# Designing a minibinder against an acyl carrier protein

The target is an acyl carrier protein from Mycobacteroides, or possibly one domain of it.

Target sequence: MKGTLIPMSNLLSYDQVHTIVREELAEVLGIETEEVTTAPMADQGVESLDIVELRRNLESKFRVTFPRSNVLSALADELGGKDRVYDAEGRITKLAEGALYQSAFGYTADDFQAGAWPHEVSGSTTTAHWASIAHRLLNPSAGPVTGDELLVADVRETLTQANSAVA

Starting binder sequence: SKEAFAQRILSLSQDDIDFIFSYFLDKMKKEGDPFVLAFLKKTGTQPEDFKFDPNNPLHMALLDYYVDKYYDKYEAKRNR

This is the structural model for those sequences.
Amino acid sequence: MKGTLIPMSNLLSYDQVHTIVREELAEVLGIETEEVTTAPMADQGVESLDIVELRRNLESKFRVTFPRSNVLSALADELGGKDRVYDAEGRITKLAEGALYQSAFGYTADDFQAGAWPHEVSGSTTTAHWASIAHRLLNPSAGPVTGDELLVADVRETLTQANSAVA
Amino acid sequence: SKEAFAQRILSLSQDDIDFIFSYFLDKMKKEGDPFVLAFLKKTGTQPEDFKFDPNNPLHMALLDYYVDKYYDKYEAKRNR
């Protein structure tokens, strides 16, 4: 049974997934695929309805469920509050940075600086980040998961590692 | 029409509507938009916490403002 759930010959590569994400964004924006760049989508004229259309198109094409939540909200929910997610000024904490780096979105230190504002994180999101989470959803290690389930799992792993390091 | 565009938005899932306005509120807040700054102050909410309620007159005014801003962009795409 489990041996037939993830046939290796049918898995899309990250690059194949990213190409599809770029093509779908181009369709949503009414531009050529070659005009889609590696810059944050927010810097390419993407508006909120475009994001919704892109997500719906990708869910339909890939037959997956993208997250409705985000990493910072999922972390706050798992901790039972925002106090360890944001510092007194409202900037993200080192714990929150770790959760972002370990998430299926695949953020890196090149995407935002330490102590970023939450809007700087969301404003850094590219087609590559969407391809990363889509690729994870298409290639599950233990059977199909939703995007929100994947975010919760990633956040819990971050908290497990953080607790072990403090011990 | 603008009414049709507004109804298209209202026909989306609650999660999609909430995202559209959360994103819009955040963007306009960063740009210093007077309508959105007043909206956020009056409702006492942050963009990331926003939940759209069609029974709230302030939220319906926000929808009208959104429609006025984006109608020409999305009407052109719809007519392709």

All structures and binding outcomes here are computer predictions rather than measurements.

## Variant 1

Mutating D to I at position 26, in the binder's second helix, is predicted to be tolerated, with little change from the starting design. Both side chains only graze target H119, so there seems to be little to lose or gain in this pose. The starting design remains the current lead.

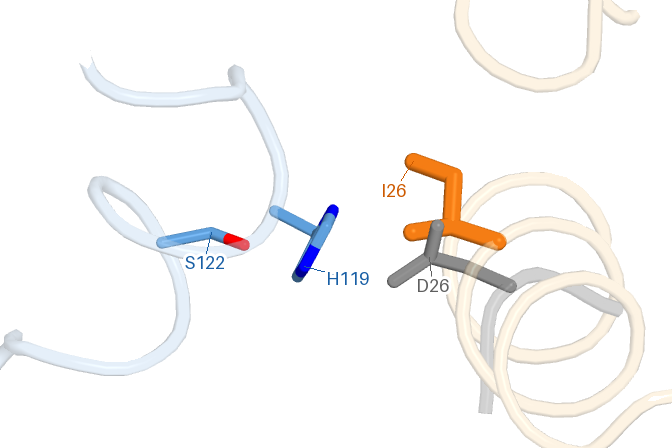
D to I at position 26 near target H119 and S122, with the old side chain gray, the new one orange and target residues blue. These views use one predicted model apiece and draw its polar contacts as dashes; a bond that most other predictions lack is treated as absent in the text.

## Variant 2

Two mutations in the second helix, D to L at position 16 and F to D at position 19, are predicted to be severely damaging. In the current lead, D16 forms salt bridges with target R55 and R56, while F19 rests against target S48, I51 and V52. The variant cannot be placed reliably on the target. Removing a complementary charge and putting a carboxylate on a largely nonpolar patch could each contribute.

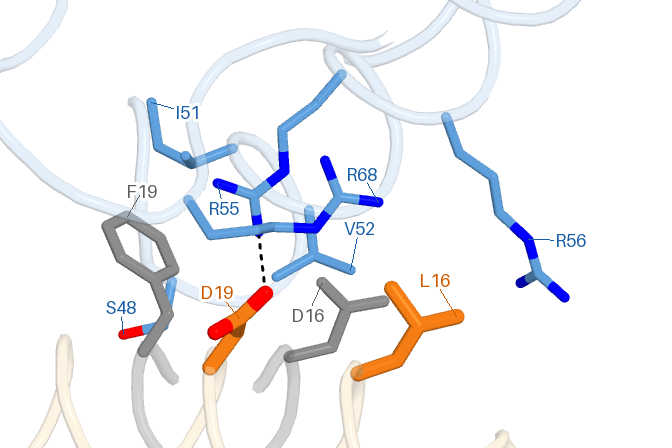
D to L at position 16 and F to D at position 19, with target S48, I51, V52, R55, R56 and R68.

## Variant 3

Combining I to L at position 20 with Y to F at position 66 gives much lower predicted affinity. I20, in the second helix, nestles against target S48, L49 and V52, whereas Y66, in the fourth, only brushes S48 and L49. Again no reliable binding arrangement emerges. Leucine's different branching may fit poorly, but the loss of the tyrosine hydroxyl cannot be excluded as a cause.

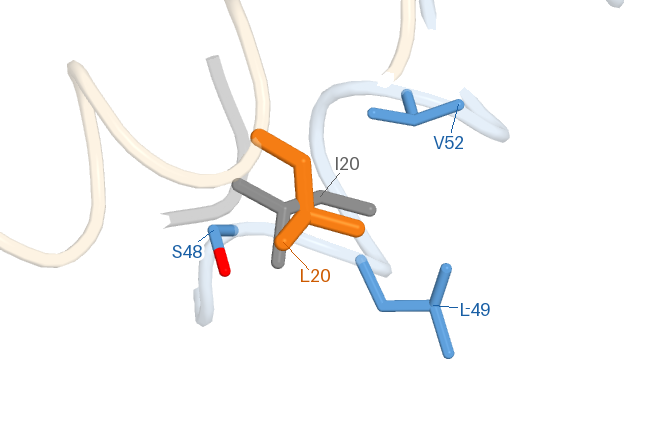
I to L at position 20, with target S48, L49 and V52.

## Variant 4

On its own, I to T at position 20 is predicted to weaken binding. Threonine keeps the backbone hydrogen bond to target S48 and still meets L49, but no longer reaches V52. It branches like isoleucine yet is smaller and more polar, which suggests that this site needs nonpolar bulk.

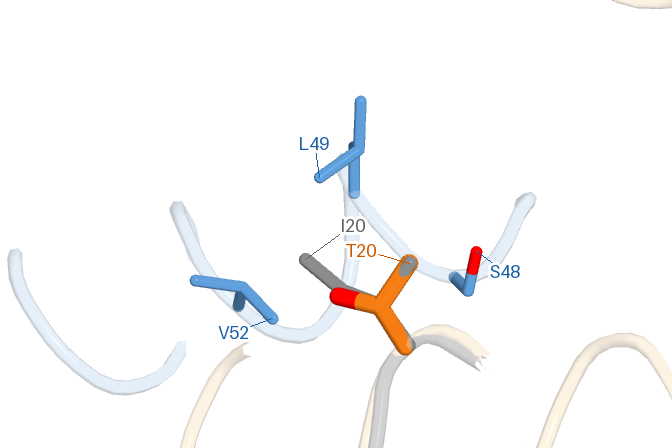
I to T at position 20, with target S48, L49 and V52.

## Variant 5

K to R at position 77, in the fourth helix, is predicted to be advantageous. Lysine forms a salt bridge with target D50 and a hydrogen bond to the backbone of V28. Arginine keeps the salt bridge and also lies against target L29. Its longer reach and broad, flat end probably add contact surface while preserving the charge. This variant becomes the current lead.

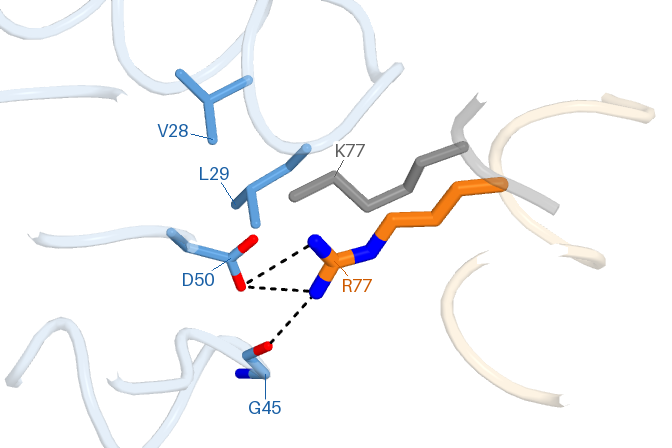
K to R at position 77, with the old binder superposed on the new pose and target V28, L29, G45 and D50 drawn.

## Variant 6

I to T at position 20, now in the design carrying R77, is strongly disfavored by the calculation. The backbone hydrogen bond to target S48 survives, but the close packing against S48, L49 and V52 does not. Binder Y23 also trades target I51 for E47. The backbone bond apparently cannot make up for a poorly filled hydrophobic site.

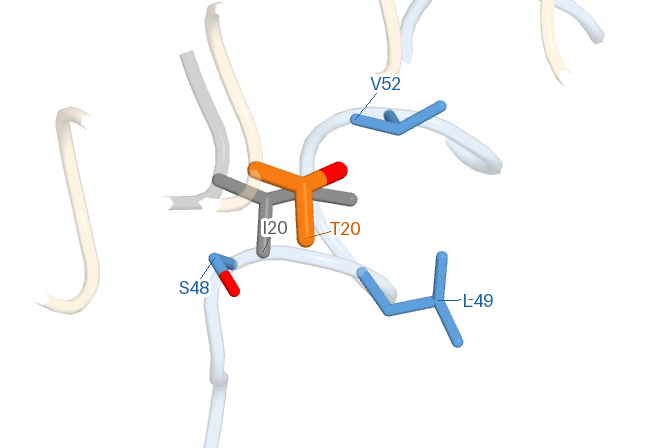
I to T at position 20, alongside target S48, L49 and V52.

## Variant 7

Two loop mutations, Q to M at position 46 and E to Y at position 48, are predicted to strengthen binding greatly. Neither original residue engages the target consistently. Y48 now rests against target Y86 and G90, while M46 skims A88, E89 and G90. Elsewhere, binder F19 gains target S69 and N70, and Y23 gains H119, although Y66 loses a hydrogen bond to target S48.

The aromatic ring plausibly anchors the binder to an additional patch, though this variant cannot divide the credit between the mutations. Both are carried forward in the current lead.

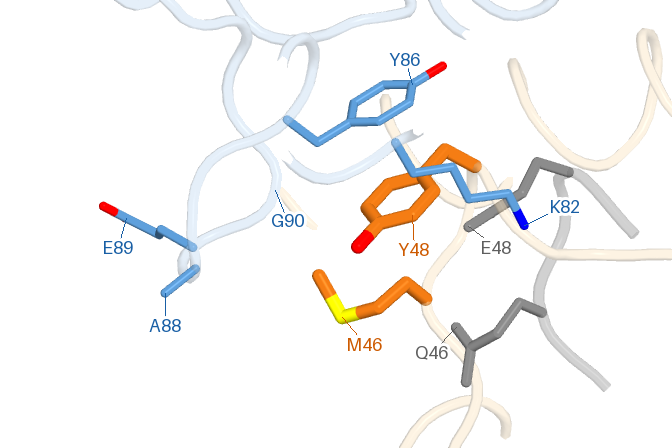
E to Y at position 48 and Q to M at position 46, with target K82, Y86, A88, E89 and G90.

## Variant 8

Together, K to V at position 30 and Y to F at position 70 leave predicted affinity about the same. In the second helix, V30 still touches target W117 and H119 but gives up lysine's salt bridge with E120. In the fourth, F70 stays against target E47 without tyrosine's hydrogen bond. The retained packing seems to matter more than these polar links. The current lead is unchanged.

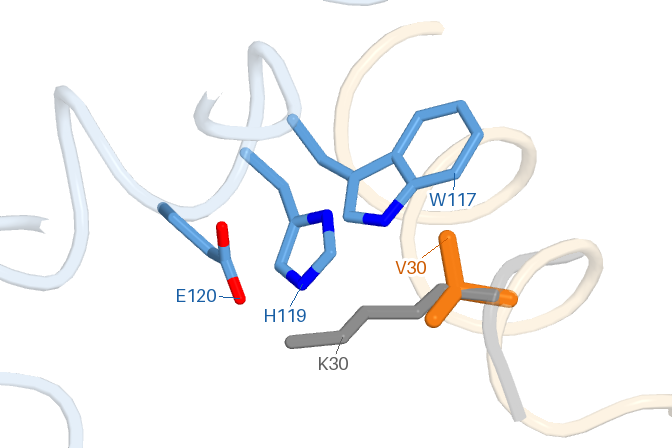
K to V at position 30, with target W117, H119 and E120.

## Variant 9

Pairing L to S at position 12 with R to A at position 77 is expected to hurt badly. L12, in the loop before the second helix, leans on target R56, which serine scarcely reaches. Alanine loses everything R77 provides: the salt bridge with target D50, packing against L29 and hydrogen bonds to the V28 and L29 backbone. The binder settles into a different position, and either truncation could be responsible.

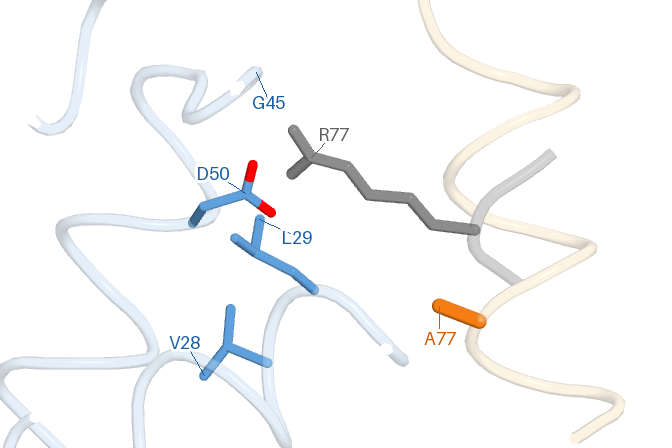
R to A at position 77, with target V28, L29, G45 and D50.

## Variant 10

Predicted affinity is far lower with L to D at position 12 and I to N at position 20. D12 gains a salt bridge with target R56, and N20 hydrogen-bonds to S48, but isoleucine's nonpolar contacts vanish. The binder moves, and its R8 leaves target E53 for the like-charged R56. The new polar bonds seem a poor exchange for packing, consistent with threonine at position 20, although position 12 may share the blame.

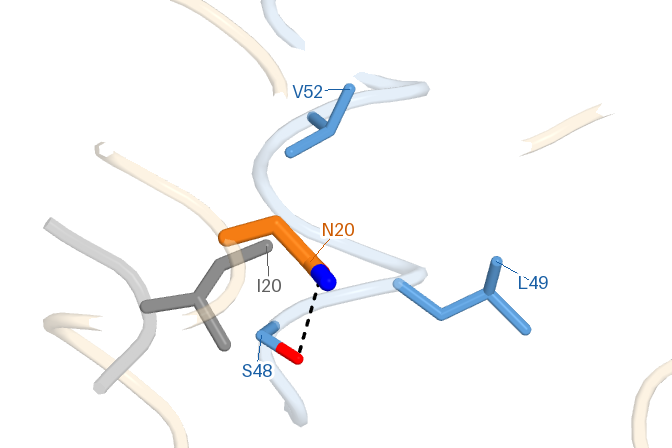
I to N at position 20, with target S48, L49 and V52.

## Variant 11

The calculation is essentially indifferent to Y to F at position 23, in the second helix. Both rings sit against target S48, I51, H119 and S122, so the hydroxyl appears dispensable. The current lead keeps its tyrosine.

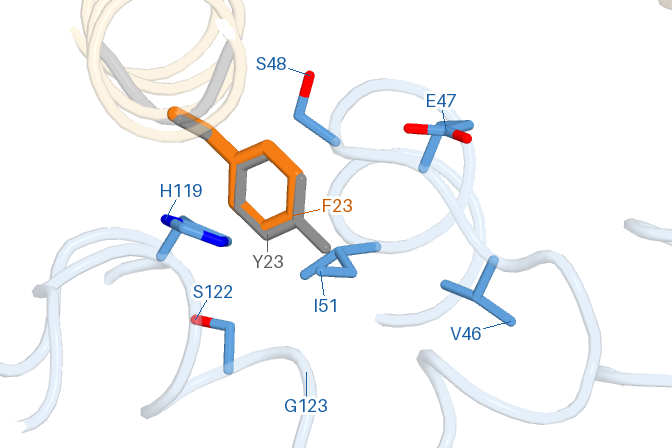
Y to F at position 23, with target residues including S48, I51, H119 and S122.

## Variant 12

R to N at position 8, together with Y to M at position 48, is predicted to weaken binding sharply. The first helix loses its salt bridge with target E53, and methionine fails to hold tyrosine's place against Y86 and G90. Binder F19 also loses target S69 and N70. A flexible chain may be a poor substitute for a flat ring, but the missing charge could matter too.

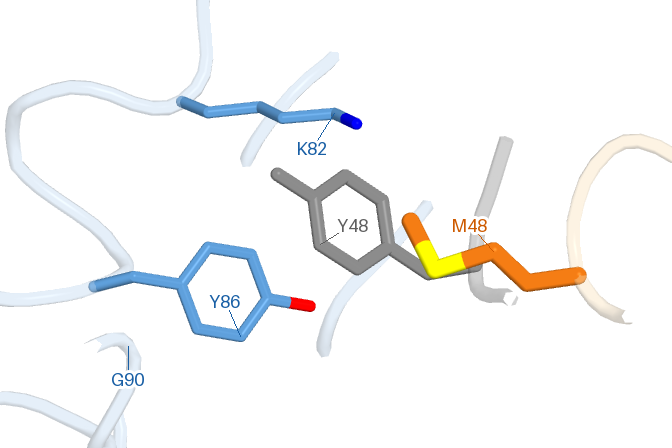
Y to M at position 48, with target K82, Y86 and G90.

## Variant 13

D to N at position 26 is predicted to be highly damaging. In the current lead, D26 lies against target P118 and H119 and hydrogen-bonds to the histidine's backbone and side chain. Asparagine merely touches H119, and binder L12 and F19 also lose contacts.

An amide is generally a weaker hydrogen-bond acceptor than a carboxylate, which may explain the loss. Isoleucine was probably tolerated in variant 1 because D26 had not yet formed these bonds. The same position can matter more as the interface changes.

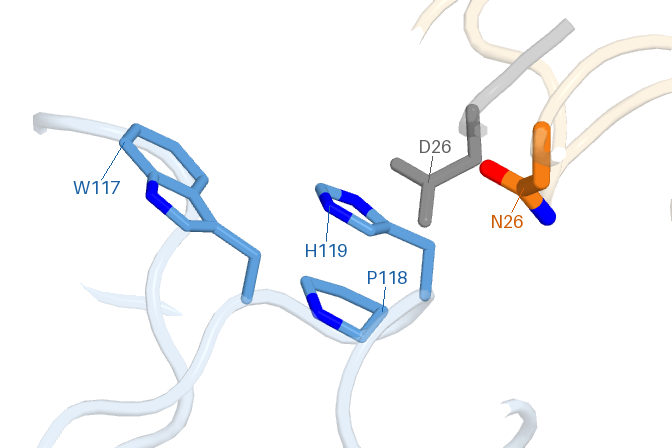
D to N at position 26, with target W117, P118 and H119.

## Variant 14

The calculation heavily disfavors Y to F at position 66 combined with R to L at position 77. Position 66 makes only glancing contact either way. Leucine, which can offer neither a charge to target D50 nor side-chain hydrogen bonds to the V28 and L29 backbone, disengages. This makes position 77 the likelier cause, though the mutations are not tested separately.

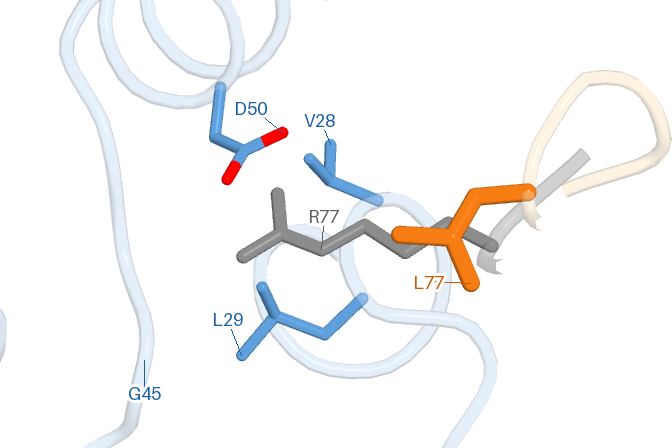
R to L at position 77, with target V28, L29, G45 and D50.

## Variant 15

Y to I at position 48, made alone, is expected to hurt considerably. Isoleucine hardly reaches target Y86 and loses G90. The contacts of binder F19 with target S69 and N70, and of Y23 with H119, also disappear, reversing gains from variant 7. Hydrophobicity alone seems insufficient here, and the ring's reach and shape probably help seat the whole binder.

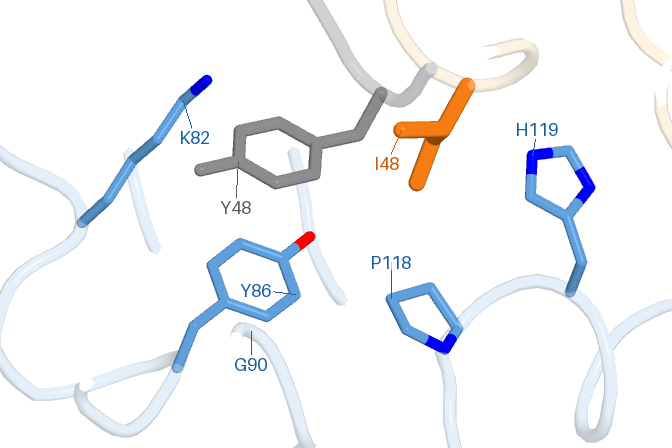
Y to I at position 48, with target K82, Y86, G90, P118 and H119.

## Variant 16

With R to K at position 8 and D to N at position 26, predicted affinity is much lower. Lysine preserves the salt bridge with target E53, but N26 loses the hydrogen bonds to H119 and only grazes it. Since the mutation at position 26 gives a large predicted loss by itself, this result says little about lysine.

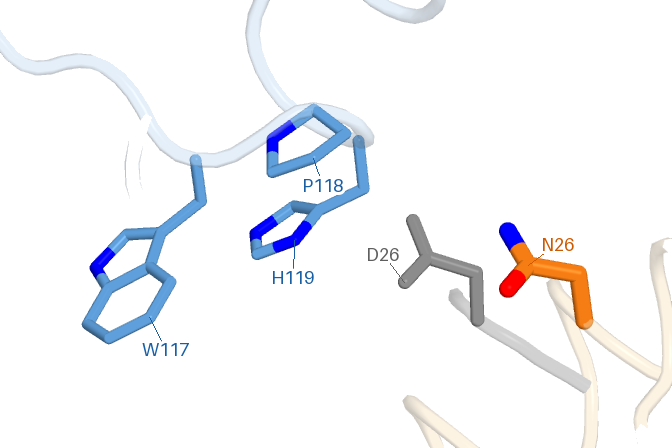
D to N at position 26, beside target W117, P118 and H119.

## Variant 17

Y to E at position 48, with Y to V at position 74, is predicted to be very damaging. The restored glutamate leaves target Y86 and G90 and only brushes K82. In the fourth helix, valine loses Y74's packing against target L49 and D50 and its hydrogen bond to D50. Both rings may contribute, but position 74 is never changed alone.

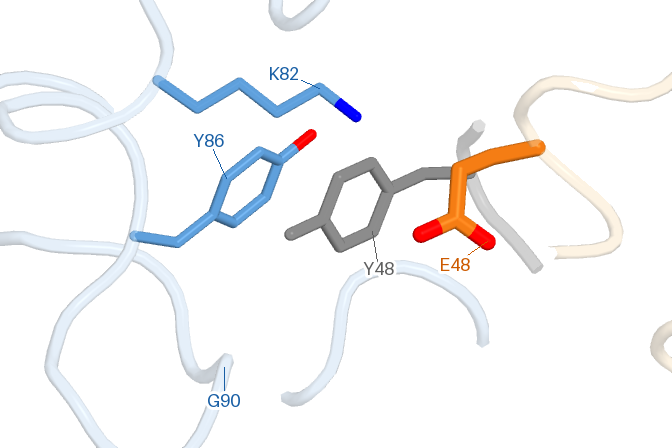
Y to E at position 48, with target K82, Y86 and G90.

## What the target wants from a binder

The best design is variant 7, which carries Q to M at position 46, E to Y at position 48 and K to R at position 77. Its interface is modelled with confidence, and its predicted binding is much stronger than that of the starting design.

Final binder sequence: SKEAFAQRILSLSQDDIDFIFSYFLDKMKKEGDPFVLAFLKKTGTMPYDFKFDPNNPLHMALLDYYVDKYYDKYEARRNR

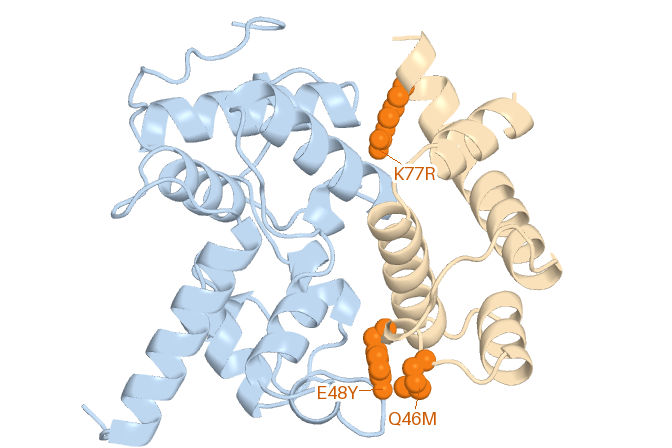
The final complex, with the target pale blue, the binder pale orange and side chains that differ from the start as orange spheres.

The predictions favor a nonpolar center, with binder F19, I20 and Y23 covering target S48, L49, I51 and V52. Position 20 does best with isoleucine, while position 23 accepts tyrosine or phenylalanine. In the loop, tyrosine is favored at position 48, against target Y86 and G90. The contribution of M46 remains unresolved.

Around this center, the calculation prefers arginine at position 77, facing target D50 and L29, and aspartate at position 26 once it can bond to target H119. Binder R8, L12, D16, F19 and Y74 look worth keeping, though each is changed only alongside another mutation. Positions 30 and 70 appear more forgiving, accepting valine and phenylalanine together.

The predictions argue against small or polar residues at position 20, nonaromatic residues at position 48, uncharged residues at position 77, and asparagine in place of a well-engaged D26.